Mutations of a minibinder against a Porphyromonas acetyltransferase

The starting design was an 86-residue minibinder: GDEEELERLKEEVPRDYFALRDAGSSFAEVFQFLKDEILSEETDYKLKRKERAWDFTLKVLHKERNIENGLSPDAGAGRRKFPQNL

Its target was a GCN5-related N-acetyltransferase from Porphyromonas: MASNSPDSSSSTPFVSLVRMTRCDLCNEMHQSHLPTLRQLYEEAFPHSERRPWSDLEQLIGEQGAYHFFILEHPELGVVGFVTLWHFDDFYYGEHFAILPQLRNHRLGEQTLHTIKEYIGHEPIYFEVEPETLSEIAGRRINYYERNGFQVVKRDYLQPPYHREEQGVPLYIMSSEMGERDFIERVCQTLVDRVYPHF

The two are predicted to dock like this:
């Protein structure tokens, strides 16, 4: 078995998810990673694409649907983070960033695989730029399609994170096609629960 | 044909966008109006035409959103939260 294992799967070191909890916000063991993770969050995403870090900490402290995962690799250490919302019968992928110095280590595909193992049978949804906006947007959709995802909605408007900002017309992708009514409920849940109301 | 529809949309979508914004509609309200106008469920016969018209409308909406924010029309292309980069 081990002698014939693929080079990227069960026989090699792999990214794992370590959930940050309310205790970890106050616990010195995980507090040493907070400055690095905050810096990654604020550098990886424009202000318009993220909530303030203090709001993020409040979501972790509430211990509700929001899950902040530290990405750990046995040889590389902390390599980034991913944030998921777990609602009653689906997941939403909100932010995913790898440390810039580690982006050539195929950690993105490992993380997607680990997420699929973590969520089990439930579908996951995430927002992407429409493929027609740029060649890069199209390549990103193709990347997800190779990893078992598909476009399920093309007329979604992402609400703004900040007062006075506009929403963003985006596609929704998912791990499964899903029924139209279910996808509409997913999108309404995102609008209602993920984004602020001003 | 389809090319004539796209040429018409090049005039109509920006005109409708500005008319609605001048009348006080928010960006979200303009988005909803154009969605309803273009993606009506009245007939399945023209589904590919609707998808093409809608994709063009998204290009216009992104450009106008960027201009309103004081950015170039192409600003933000390639932005993603999940994952940030490939």
């Amino acid at each position: 078995m081990a002698s014939n294992s693929p080079d990227s799967s069960s026989s090699t070191p792999f990214v794992s998810l370590v959930r940050m909890t309310r205790c970890d916000l106050c616990n010195e063991m995980h507090q040493s990673h907070l400055p690095t993770l905050r810096q990654l969050y604020e550098e990886a995403f424009p202000h318009s694409e993220r909530r303030p870090w203090s709001d993020l900490e409040q979501l972790i402290g509430e211990q509700g649907a929001y899950h902040f995962f530290i990405l750990e690799h046995p040889e590389l250490g902390v390599v980034g983070f991913v944030t998921l919302w777990h609602f009653d019968d689906f997941y939403y992928g909100e932010h995913f960033a790898i440390l810039p110095q580690l982006r050539n280590h195929r950690l993105g595909e490992q993380t997607l695989h680990t997420i699929k193992e973590y969520i089990g049978h439930e579908p996951i949804y995430f927002e992407v730029e429409p493929e027609t906006l740029s060649e890069i947007a199209g390549r990103r959709i193709n990347y997800y399609e190779r990893n078992g995802f598909q476009v399920v909605k093309r007329d979604y408007l992402q609400p703004p994170y900040h007062r006075e900002e506009q929403g963003v017309p985006l596609y929704i992708m998912s791990s499964e096609m899903g029924e139209r009514d279910f996808i509409e409920r997913v999108c309404q849940t995102l609008v209602d629960r993920v984004y602020p109301h001003f | 044909g389809d090319e004539e529809e796209l040429e018409r949309l090049k005039e109509e979508v920006p005109r409708d966008y500005f008319a609605l914004r001048d009348a006080g509609s928010s960006f979200a309200e303009v988005f909803q109006f154009l969605k309803d106008e273009i993606l009506s469920e009245e007939t399945d016969y023209k589904l590919k035409r609707k998808e093409r018209a809608w994709d063009f409308t998204l290009k216009v909406l992104h450009k106008e959103r960027n201009i309103e924010n004081g950015l170039s029309p192409d600003a933000g292309a390639g932005r993603r939260k999940f994952p940030q980069n490939l």

All structures and binding effects described here were computed, and none was measured. The binder sat on the target in two places. Its second and third helices, bearing Phe27, Phe31, Trp54, His62 and Arg65, lay against the surface around target Asp155, Leu157 and Pro169. Its C-terminal loop placed Lys81, Phe82 and Pro83 beside the strand containing target Phe96. Each step below was made from, and compared with, the best design so far, called the baseline.

1. Tryptophan 54 to asparagine with arginine 79 to lysine gave a large predicted loss. Binder Trp54 had rested against target Arg154 and Asp155 and hydrogen-bonded to the former's backbone, whereas binder Arg79 had only grazed the target. The variant could not be placed reliably. Losing the large indole ring was a plausible cause, but neither mutation was tested alone.

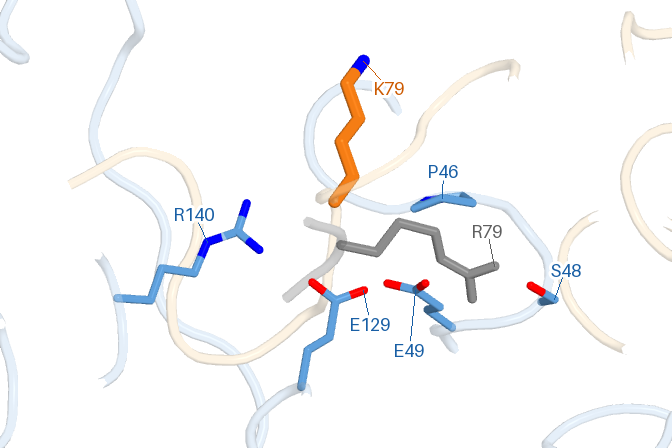
Arginine 79 (gray) to lysine (orange), with target Pro46, Glu49, Glu129 and Arg140 (blue). Dashes in these pictures mark polar contacts in a single prediction; the discussion ignores those that don't recur across predictions.

2. Proline 83 to glycine was predicted to be advantageous and became the baseline. Proline had packed against target Phe96 and Tyr144. Glycine instead made backbone hydrogen bonds with target Phe96 and Arg140, while binder Gln84 and Asn85 gained bonds to the backbone of target Ile98. Glycine's flexibility and its backbone NH, which proline lacks, probably let the loop pair with the target strand.

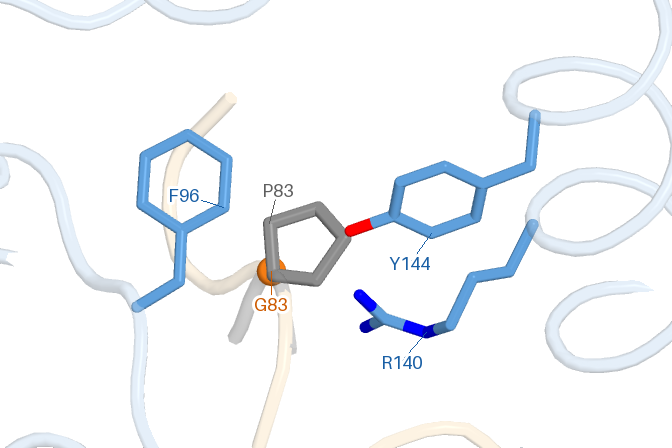
Proline 83 to glycine, beside target Phe96, Arg140 and Tyr144.

3. Leucine 61 to valine was predicted to be tolerated, but brought no gain and was not kept. The shorter side chain no longer reached target Pro169, and binder His62 lost its contacts there too. A new salt bridge from binder Glu51 to target Arg154 may have compensated.

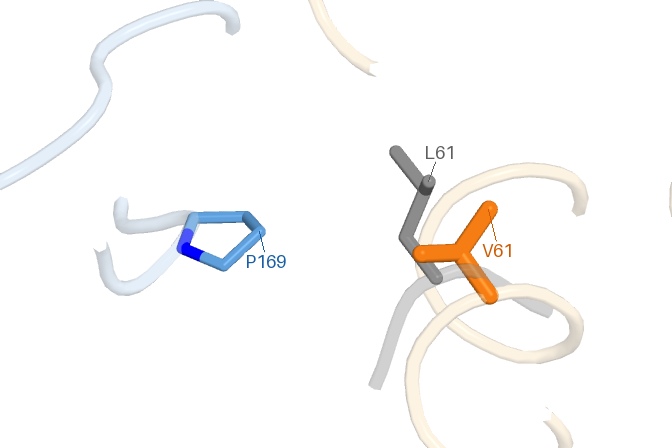
Leucine 61 to valine, near target Pro169.

4. For glycine 83 to arginine, the predicted effect was negative, so glycine stayed. Arginine only brushed target Phe96, Arg140 and Tyr144, and the backbone bonds from binder positions 83 and 84 disappeared. Like proline, a bulky residue here seemed to hinder close pairing with the strand.

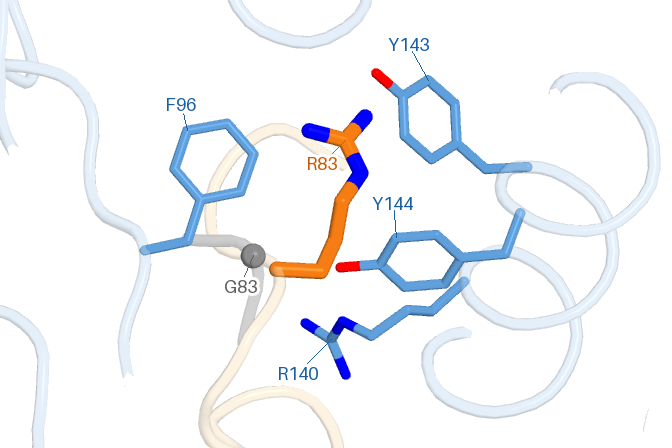
Glycine 83 to arginine, with target Phe96, Arg140, Tyr143 and Tyr144.

5. Phenylalanine 27 to serine was predicted to be highly damaging. The ring had lain against target Gln166 and Pro169; serine hydrogen-bonded to the glutamine but lost the proline. Aromatic rings pack well against proline, and a small polar group apparently could not replace that nonpolar contact.

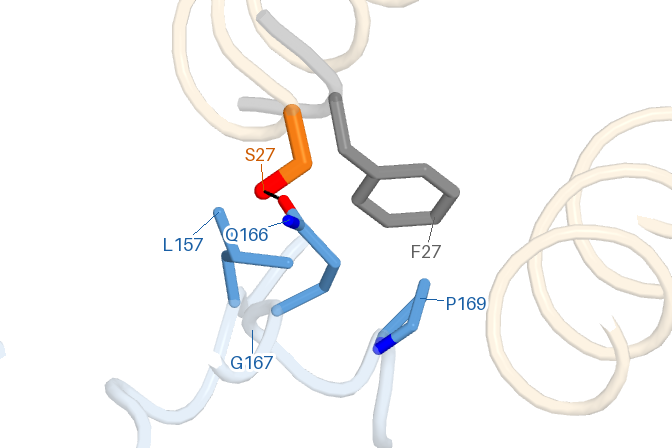
Phenylalanine 27 to serine, beside target Leu157, Gln166, Gly167 and Pro169.

6. With phenylalanine 31 to tyrosine and phenylalanine 82 to tyrosine, the design was predicted to bind much more weakly. The binder shifted, and its Tyr31 hydrogen-bonded to the target backbone while still touching target Leu157 and Pro169. Binder Tyr82, however, left the pocket lined by target Val82, Phe96, Phe126 and Tyr144. That largely nonpolar site may not have accommodated a hydroxyl, though either mutation could have contributed.

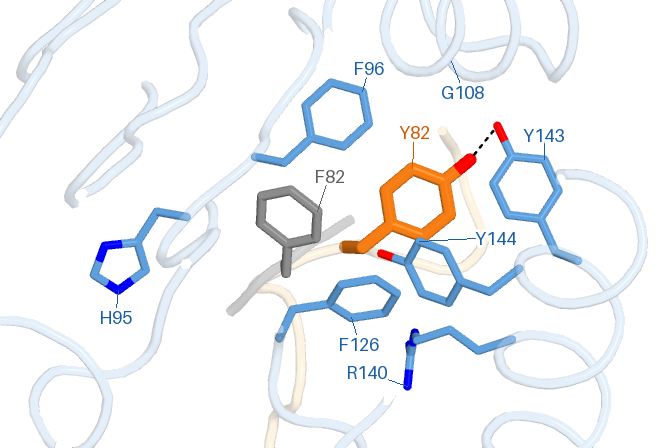
Phenylalanine 82 to tyrosine, with target His95, Phe96, Phe126, Arg140 and Tyr144.

7. Phenylalanine 27 to valine plus phenylalanine 31 to aspartate produced a large predicted loss. The rings had together covered target Leu157 and Pro169, and neither replacement held a lasting contact. The binder moved, and its Lys35 lost a salt bridge to target Asp155. Reduced nonpolar surface and a negative charge near that aspartate were both possible causes.

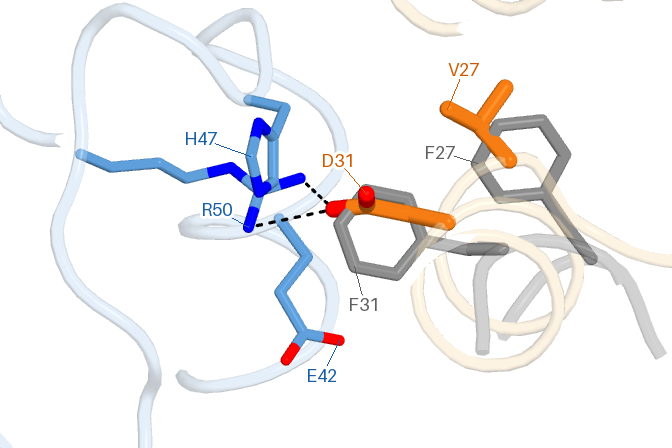
Phenylalanine 27 to valine and phenylalanine 31 to aspartate, with the old binder overlaid on the new pose and target Glu42, His47 and Arg50 drawn.

8. The predicted effect of phenylalanine 31 to methionine with phenylalanine 82 to alanine was strongly negative. No dependable arrangement of the complex emerged. Alanine was presumably too small for the pocket that binder Phe82 had filled, but its effect could not be separated from that of losing the other ring.

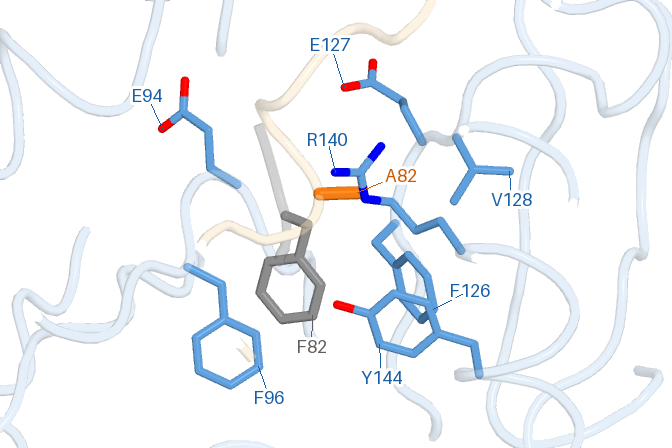
Phenylalanine 82 to alanine, among target Glu94, Phe96, Phe126 and Tyr144.

9. Glutamate 37 to lysine with arginine 80 to serine gave a predicted gain, and both were carried forward. Binder position 37 had no stable contact before or after. Binder Arg80 had formed a salt bridge with target Glu49; serine lay against target Arg140 instead, and binder Asn85 gained packing with target Arg103. A smaller, uncharged residue may have helped the loop settle, although the credit belonged to the pair.

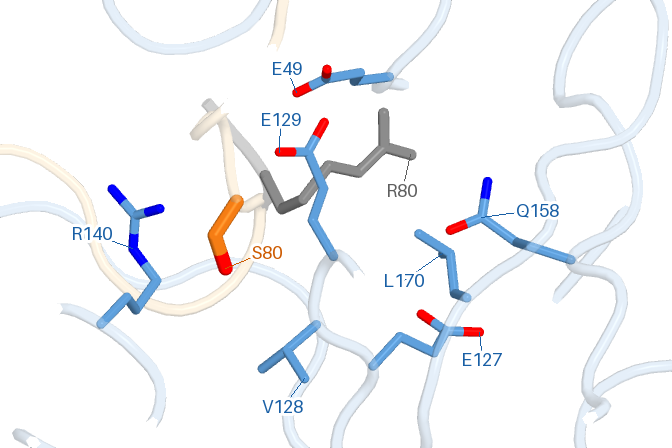
Arginine 80 to serine, near target Glu49, Glu129 and Arg140.

10. Carrying arginine 49 to valine and aspartate 55 to asparagine, the design was predicted to bind more tightly and became the baseline. Neither residue at binder position 49 engaged the target. Binder Asn55 stayed against target Thr132 but lacked aspartate's hydrogen bond to target Tyr171, while binder Glu41 gained a salt bridge to target Arg180. These contacts did not clearly explain the gain.

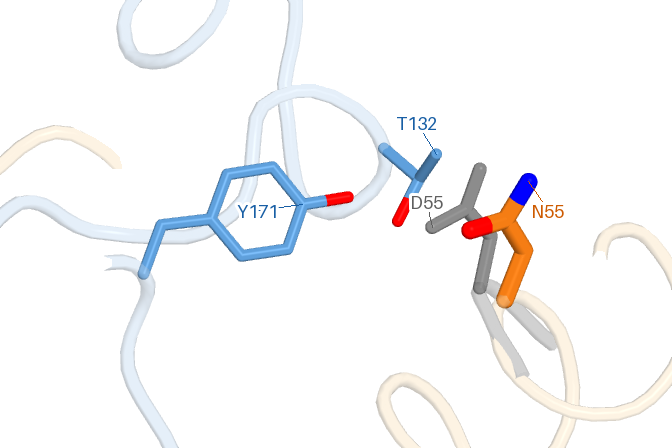
Aspartate 55 to asparagine, beside target Thr132 and Tyr171.

11. Leucine 61 to lysine together with glycine 83 to proline was predicted to be severely damaging. The complex could not be modelled with confidence. Restoring proline removed the NH available for pairing with target Phe96, consistent with step 2, but placing a charge where leucine had touched target Pro169 may also have mattered.

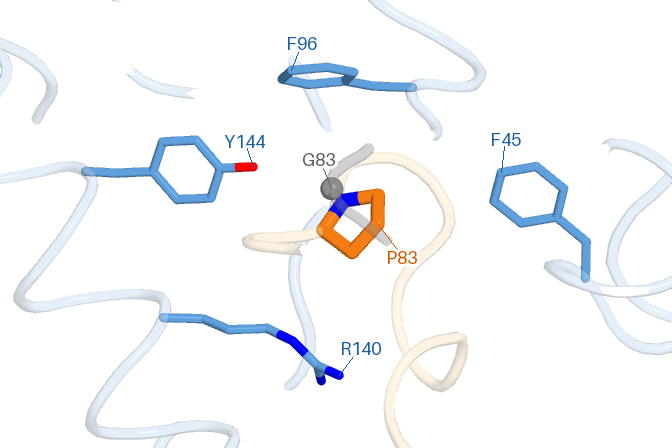
Glycine 83 to proline, with target Phe45, Phe96, Arg140 and Tyr144.

12. Lysine 35 to arginine had a roughly neutral predicted effect, and the baseline stood. Lysine's salt bridge to target Asp155 gave way to a hydrogen bond with that residue's backbone. Both long, positive side chains leaned on the aspartate and sat near the like charge of target Lys153, which may explain their similar showing.

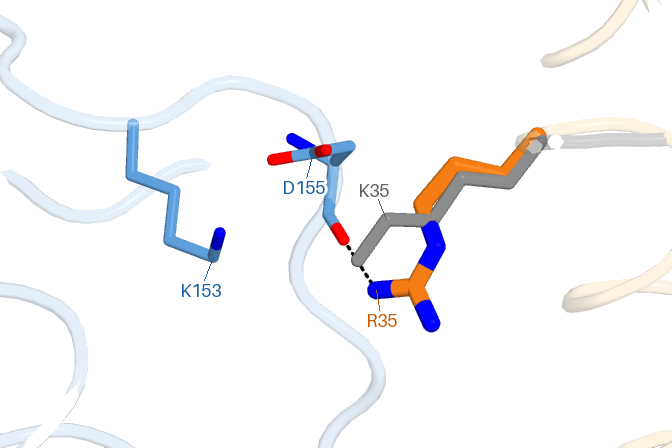
Lysine 35 to arginine, near target Lys153 and Asp155.

13. Glutamate 41 to asparagine with arginine 79 to glutamate was predicted to be tolerated, without displacing the baseline. Salt bridges from binder Glu41 to target Arg180 and from binder Arg79 to target Glu49 both vanished, while packing against target Pro46 remained. These loop charge pairs seemed to contribute little overall.

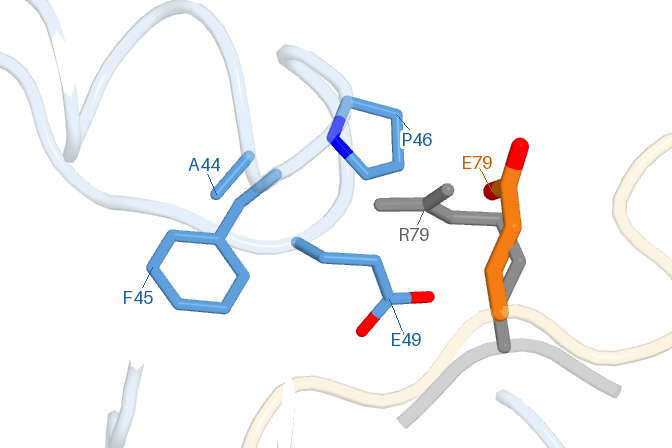
Arginine 79 to glutamate, beside target Ala44, Phe45, Pro46 and Glu49.

14. Phenylalanine 27 to isoleucine and lysine 81 to isoleucine together brought a predicted loss. Binder Ile27 retained only target Gln166 as a partner. Binder Lys81 had made a salt bridge with target Glu127 and hydrogen bonds with target Tyr92, Gln158, Tyr161 and Tyr195; isoleucine, lacking the amino group, merely touched target Glu49. The lost ring, the lost polar network or both could have been responsible.

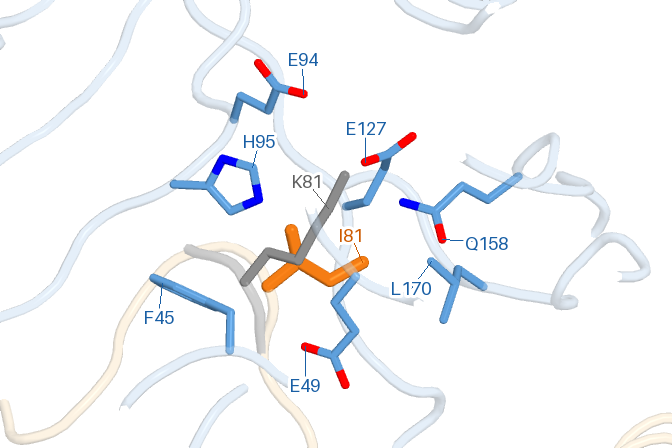
Lysine 81 to isoleucine, among target Glu49, His95, Glu127 and Gln158.

15. With phenylalanine 27 to histidine and phenylalanine 31 to methionine, the design was predicted to bind far more weakly. Neither new residue stayed in contact with the target, and binder Lys35 and Leu39 stopped packing against target Asp155. A smaller polar ring and a flexible chain together seemed poor substitutes for two phenyl rings.

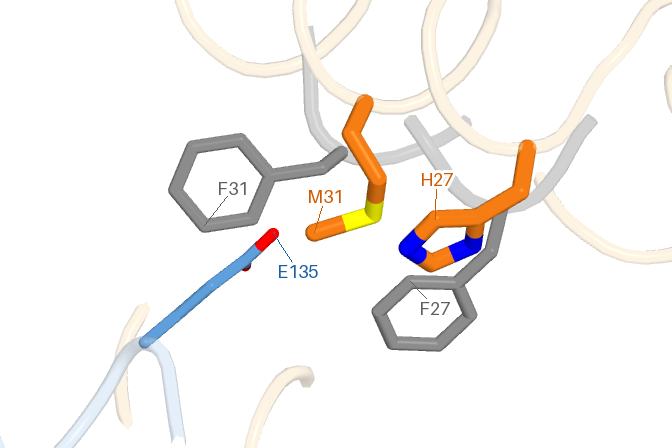
Phenylalanine 27 to histidine and phenylalanine 31 to methionine, with the old binder overlaid on the new pose and target Glu135 drawn.

16. Leucine 39 to phenylalanine plus leucine 61 to methionine left predicted binding about unchanged and was not adopted. Binder Phe39 lost leucine's contact with target Asp155, and binder Met61 only skimmed target Pro169. Both leucine contacts therefore appeared secondary, as step 3 had suggested for position 61.

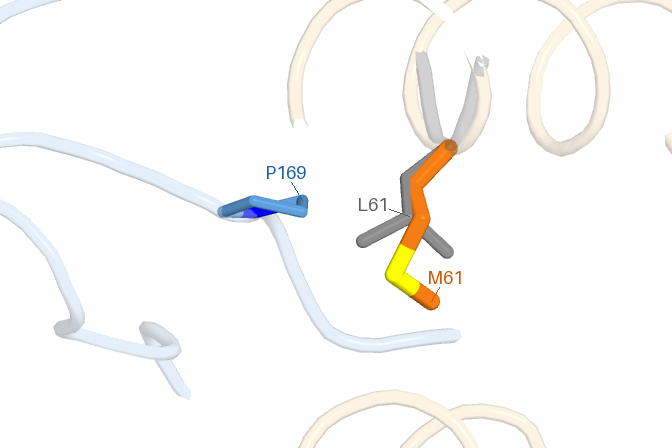
Leucine 61 to methionine, near target Pro169.

17. For phenylalanine 31 to leucine with arginine 65 to alanine, the predicted effect was strongly negative. Of the ring's partners, leucine kept only target Leu157. Alanine could not make arginine's hydrogen bonds to the backbone of target Gln166 and Gly167. Both helices thus lost contacts, and the share due to each mutation remained unknown.

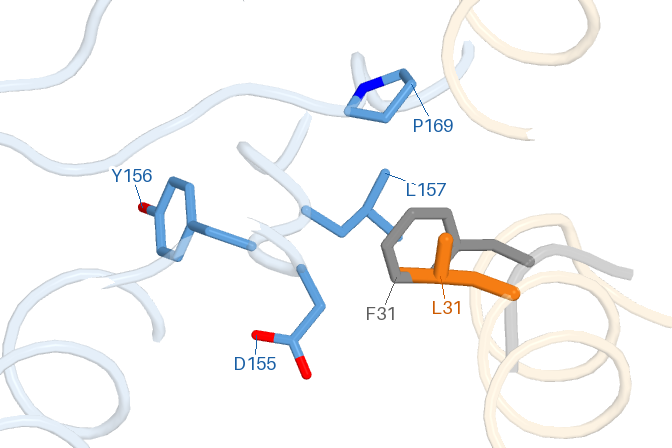
Phenylalanine 31 to leucine, beside target Asp155, Tyr156, Leu157 and Pro169.

The best design overall came from step 10 and was predicted to bind much more tightly than the start, with a confidently modelled interface. It combined glutamate 37 to lysine, arginine 49 to valine, aspartate 55 to asparagine, arginine 80 to serine and proline 83 to glycine.

Its sequence was: GDEEELERLKEEVPRDYFALRDAGSSFAEVFQFLKDKILSEETDYKLKVKERAWNFTLKVLHKERNIENGLSPDAGAGRSKFGQNL

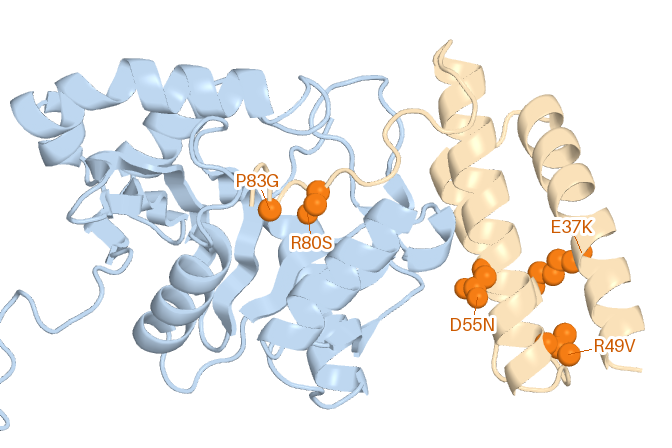
The final complex, with the target pale blue, the binder pale orange and side chains that differ from the start as orange spheres.

On the binder's helices, the predictions favored phenylalanines at 27 and 31, covering target Leu157 and Pro169. Every variant that replaced either gave a predicted loss, although only position 27 was changed alone. Paired mutations also supported keeping binder Trp54 and Arg65, large side chains that hydrogen-bonded to the target backbone. Binder positions 35, 39 and 61 accepted chemically similar residues, and the loop salt bridges from 41 and 79 appeared dispensable.

In the binder's C-terminal loop, the predictions favored lysine at 81 for the polar site around target Glu127, phenylalanine at 82 for the nonpolar pocket, and glycine at 83 for backbone pairing with target Phe96. The evidence was most direct for glycine, since 81 and 82, like the favored serine at 80, were changed only in pairs. The predictions argued against shrinking the interface phenylalanines or making them polar, against a nonpolar residue at 81, and against proline or a bulky side chain at 83.